Side-chain substitutions in a minibinder against an actinomycete metallohydrolase

The starting design is a helical minibinder of 82 residues that lays its third and fourth helices against a TIGR04338 family metallohydrolase from Actinomycetes.

Target: MTERDSQRSALYAAERLVHNVFERASAGSGALTIAGTSMTLPPEARFGSVESVRSYVDSVLALTTVASKFPRAQVPVSVRTRRGQRQAHYEYNPAGGAGVIAVPVADDRWAMRELVVLHELAHHLSPGSAMDKHGPQFAGTLIDLVGLVLGPEAALVYRVTFGDSGIEVA

Starting design: MVREELKEKIAEFLEENEDKFDREDYRRLKSLAEEVIESGDDKELWQLLFLLRQLFQEVSKSRKSGELMEEISELFWEALNR

On binder helix 3, Trp46 and Phe50 rest against the target helix bearing Tyr56 and Ser59. Arg53 forms a salt bridge with target Glu114 and hydrogen bonds to the backbone of target Pro43 and Val149, while Gln57 bonds to the backbone of target Leu150. Binder Phe56, together with Met69, Phe76 and Leu80 of helix 4, lines the target stretch from Thr40 to Ala45.

All structures and binding effects here come from computation, with nothing measured. Substitutions are always in the binder, and each mutant is compared with the template, the best design so far.

The first mutant, Gln57→Lys with Ile72→Lys, is predicted to be severely harmful. It has no reliable modelled placement. Gln57 bonded to the target backbone, and Ile72 only grazed target Pro43. Lysine may be a poor replacement for the neutral amide, but either substitution could be responsible.

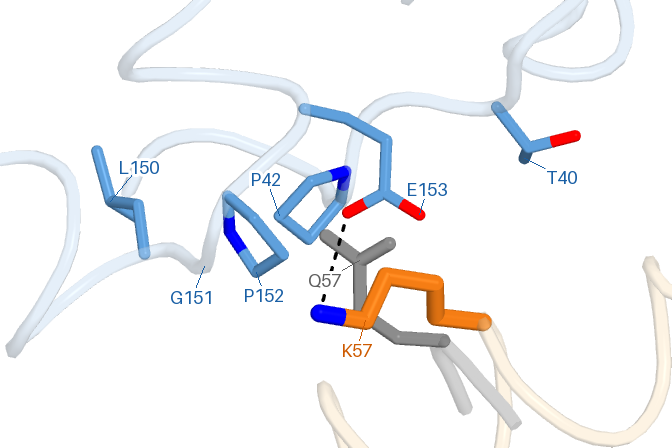
Gln57→Lys near target Pro42 and Leu150, with the old side chain gray, the new one orange and the target's residues blue. Throughout, dashed lines are the polar contacts of just the one model drawn; the description keeps to bonds found in a majority of the models.

Arg53→Trp with Met69→Val is expected to reduce affinity sharply, and the mutant cannot be positioned with confidence. Tryptophan lacks the charge that paired with target Glu114. Valine also has less reach than the methionine that touched target Ser29, Gly30 and Pro43.

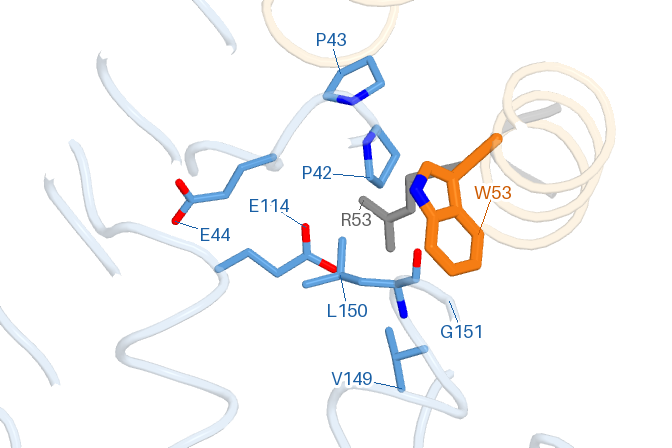
Arg53→Trp laid onto the template's pose, near target Pro43, Glu114 and Val149.

Asp25→Thr with Trp77→Phe is predicted to stabilize the complex greatly, and this mutant becomes the template. Position 25, on helix 2, has no lasting target contact before or after. Trp77 brushed target Arg46, and Phe77 has no steady partner.

The gains lie at the binder's C-terminus, where Leu80 and Arg82 form backbone-to-backbone hydrogen bonds with target Arg46. Some contacts lapse, including the bond from binder Trp46 to target Ser55. A smaller ring may let the end of helix 4 settle closer, though neither substitution is tested alone.

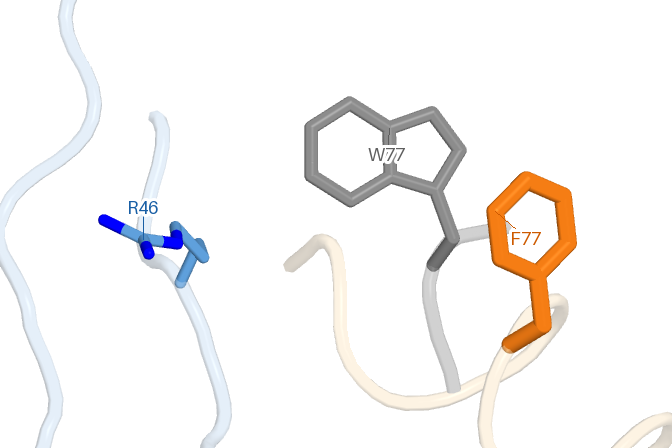
Trp77→Phe beside target Arg46.

Combining Gln57→Ser with Arg82→Gln is predicted to be very damaging. Serine bonds to target Glu153 instead of the Leu150 backbone, perhaps because it is too short. Gln82 gives up the arginine's contacts with target Arg46, Phe47 and Ser52, and binder Leu80 loses its backbone bond too.

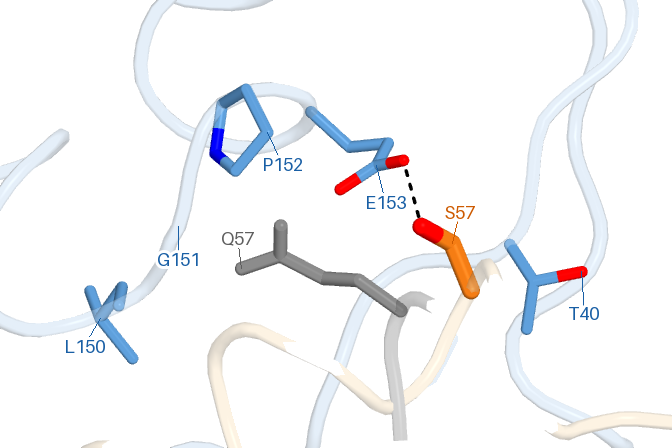
Gln57→Ser near target Leu150, Pro152 and Glu153.

Trp46→Tyr with Arg53→Leu is predicted to destabilize the complex badly, leaving no dependable pose. Tyrosine offers a smaller ring to the patch of target Ala45, Phe47, Tyr56 and Ser59. Leucine might still touch target Leu150, but its side chain can form neither salt bridges nor hydrogen bonds.

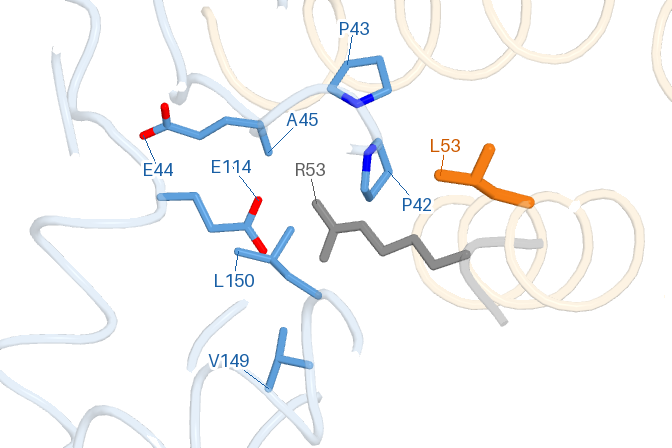
Arg53→Leu laid onto the template's pose, near target Glu114, Val149 and Leu150.

A steep fall in affinity is expected for Arg53→Asn with Arg82→His. Again the placement is uncertain. Asparagine can donate hydrogen bonds, but it is neutral and probably too short to link target Glu114 and Val149. The histidine may also disturb the terminal contacts around target Arg46.

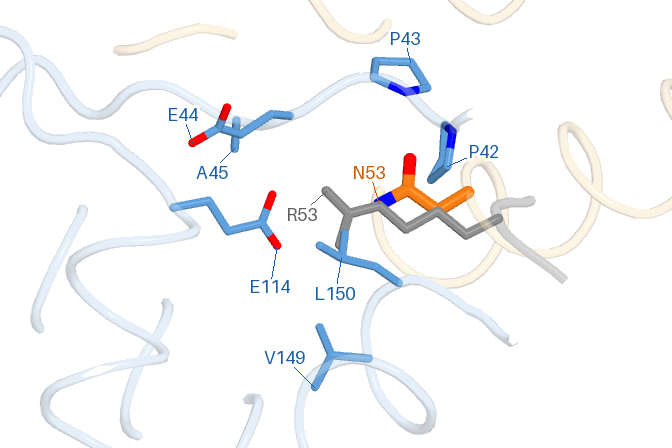
Arg53→Asn near target Glu114, Val149 and Leu150.

Lys43→Tyr with Arg53→Glu is predicted to be highly harmful, and no convincing complex emerges. Lys43 only skimmed target Ser55 and Ser59. The charge reversal is the likelier cause, since in the template's pose it would bring a carboxylate toward target Glu114.

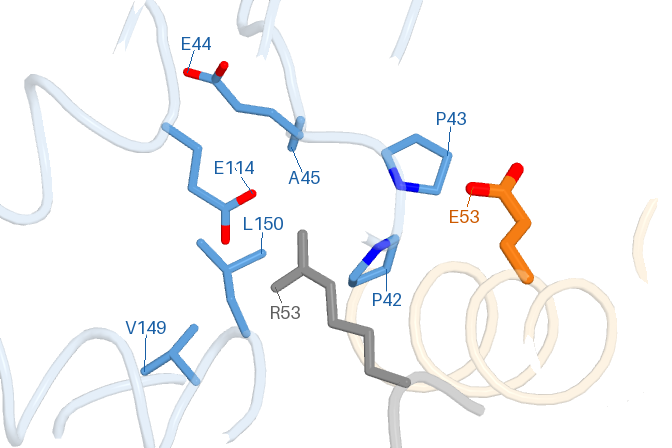
Arg53→Glu laid onto the template's pose, near target Glu114 and Val149.

Lys43→Leu with Leu80→Ala is predicted to be tolerated, with no real gain, so the template stays. The binder shifts, and Leu43 meets target Asp58 and Ser59. Position 80 exchanges target Pro43, Ala45 and Arg46 for contact with Phe47 and backbone hydrogen bonds to Gly48 and Ser52. Backbone bonds need no large side chain, which may explain why alanine suffices here.

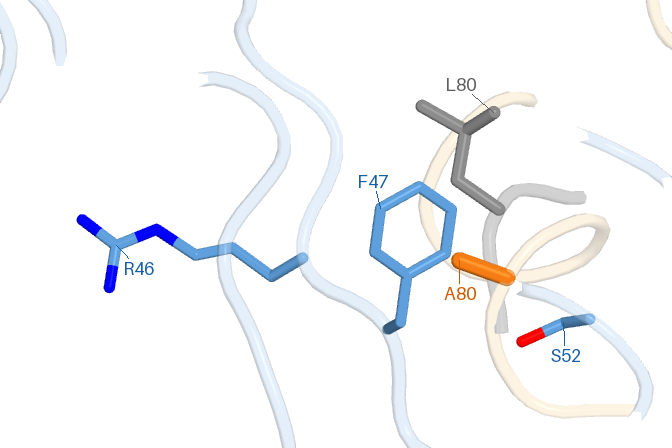
Leu80→Ala with the old binder laid onto the new pose, near target Arg46, Phe47 and Ser52.

For Lys43→Val with Arg82→Gln, the prediction is a strongly destabilized complex. The pose shifts, and neither new residue holds on to the target. As in the earlier Gln82 mutant, both binder Leu80 and position 82 lose their bonds to target Arg46. The repetition suggests that Arg82 helps secure the C-terminus in this template.

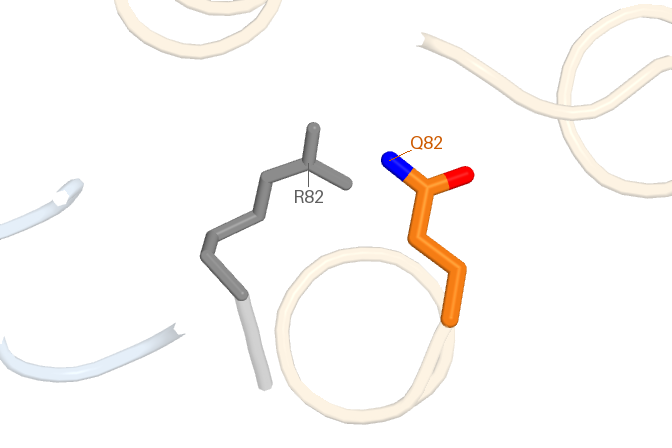
Arg82→Gln with the old binder laid onto the new pose and no target residue close enough to draw.

Gln57→Asn with Ala79→Leu is predicted to be advantageous, and both pass into the new template. Asparagine keeps the hydrogen bond to the target Leu150 backbone while lying against Pro42 instead of Gly151 and Pro152. Position 79 makes no steady target contact in either form.

Elsewhere, binder Trp46 regains its bond to target Ser55 and binder Asp42 touches that same serine, although Leu80 loses its bond to target Arg46. The shorter amide may seat helix 3 better, or leucine may act within the binder; the pair cannot be separated.

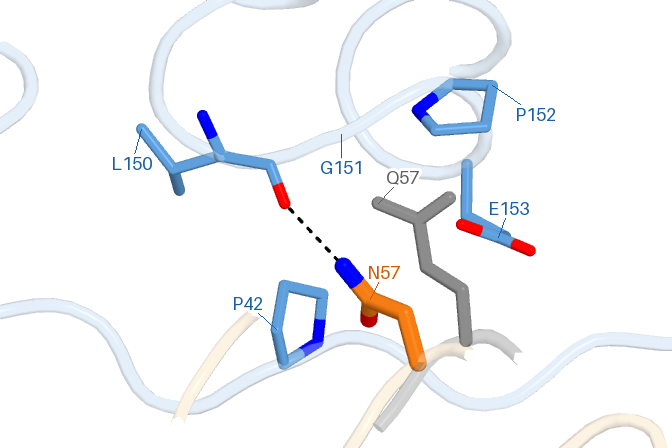
Gln57→Asn near target Pro42 and Leu150.

Phe50→Ile with Ser60→Thr is expected to reduce affinity greatly. The phenylalanine ring spanned target Tyr56, Ser59 and Leu63, whereas isoleucine reaches only Leu63. Binder Trp46 also loses its bond to target Ser55. Position 60 remains peripheral, so the missing ring is the more plausible cause.

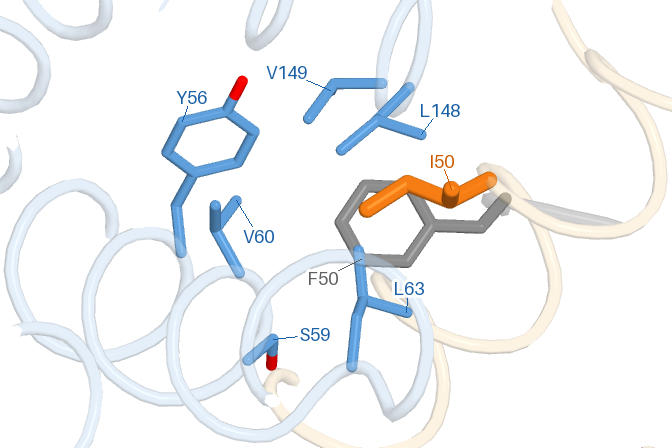
Phe50→Ile near target Tyr56, Ser59 and Leu63.

Arg53→Phe with Ser73→Gln is predicted to be seriously damaging, with no trustworthy pose. Ser73 had only a glancing contact with target Pro43. A phenyl ring cannot reproduce the arginine's bonds to target Glu114, Pro43 and Val149, a likely reason for the loss.

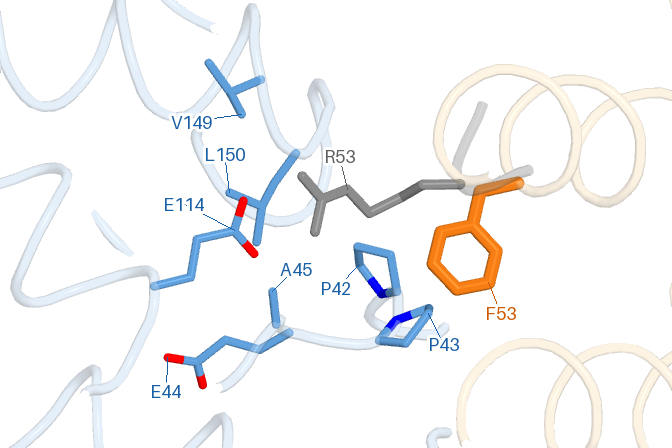
Arg53→Phe laid onto the template's pose, near target Pro43, Glu114 and Val149.

Phe56→Trp with Lys61→Tyr is predicted to be harmless but no improvement, and the template is retained. In a shifted pose, Trp56 keeps target Thr40 and Pro42 and trades Pro43 for Leu41. Position 61 loses its salt bridge with target Glu153, but the tyrosine bonds to the backbone of target Gly28 and Ser29 and leans on Ala31 and Thr40. These exchanges apparently balance.

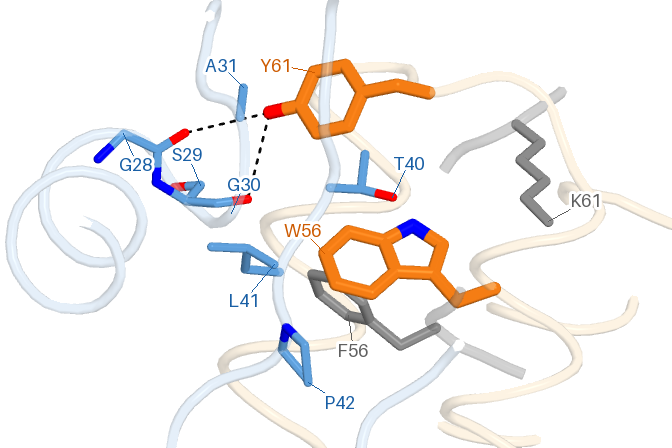
Phe56→Trp and Lys61→Tyr near target Gly28, Ser29, Thr40 and Pro42.

Met1→Gly with Asn57→Ser is predicted to be markedly harmful. Position 1 has no steady target partner either way. Ser57 again turns to target Glu153, leaving Pro42 and the Leu150 backbone. Two serine mutants now agree, suggesting that this hydroxyl is a poor substitute for an amide.

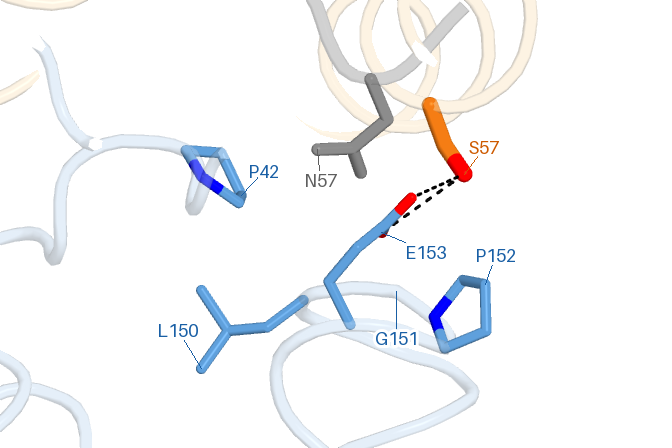
Asn57→Ser near target Pro42, Leu150 and Glu153.

Arg53→Trp with Phe76→Trp is expected to lower affinity drastically. The binder adopts a different pose. Trp53 now meets target Ala13, Arg16 and Leu17, while Trp76 leaves target Pro43 and Ala45 for Leu17, Thr161 and Asp164. These new contacts seem not to make up for the arginine's lost bonds.

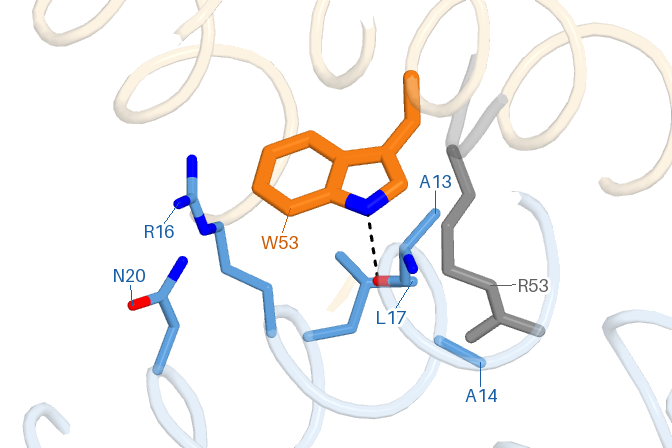
Arg53→Trp with the old binder laid onto the new pose, near target Ala13, Arg16 and Leu17.

The best design overall carries Asp25→Thr, Gln57→Asn, Trp77→Phe and Ala79→Leu. It is predicted to bind far better than the start, through a confidently modelled interface in which Phe77 now touches target Pro43.

Final design: MVREELKEKIAEFLEENEDKFDRETYRRLKSLAEEVIESGDDKELWQLLFLLRQLFNEVSKSRKSGELMEEISELFFELLNR

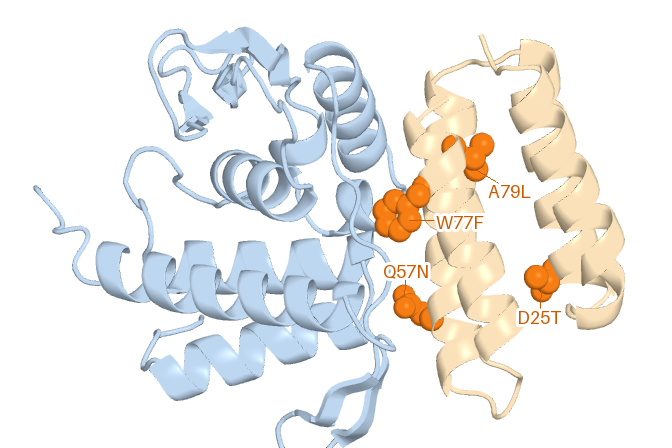
The final complex, with the target pale blue, the binder pale orange and side chains that differ from the start as orange spheres.

The predictions favor an interface built on binder helix 3, with arginine at position 53 reaching target Glu114 and nearby backbone groups. Every mutant that replaces it fares far worse, though each carries a second substitution. They also favor aromatic rings at binder positions 46 and 50, against the target helix around Tyr56, and an amide at 57 to bond with the target Leu150 backbone. The target stretch from Thr40 to Ala45 suits nonpolar cover from binder Phe56, Met69, Phe76, Phe77 and Leu80.

There is some predicted latitude at binder positions 43, 56, 61 and 80, in the pairs tested. The changes to avoid on this evidence are replacing Arg53, putting serine or lysine at 57, removing the ring at 50 and, less certainly, giving up Arg82.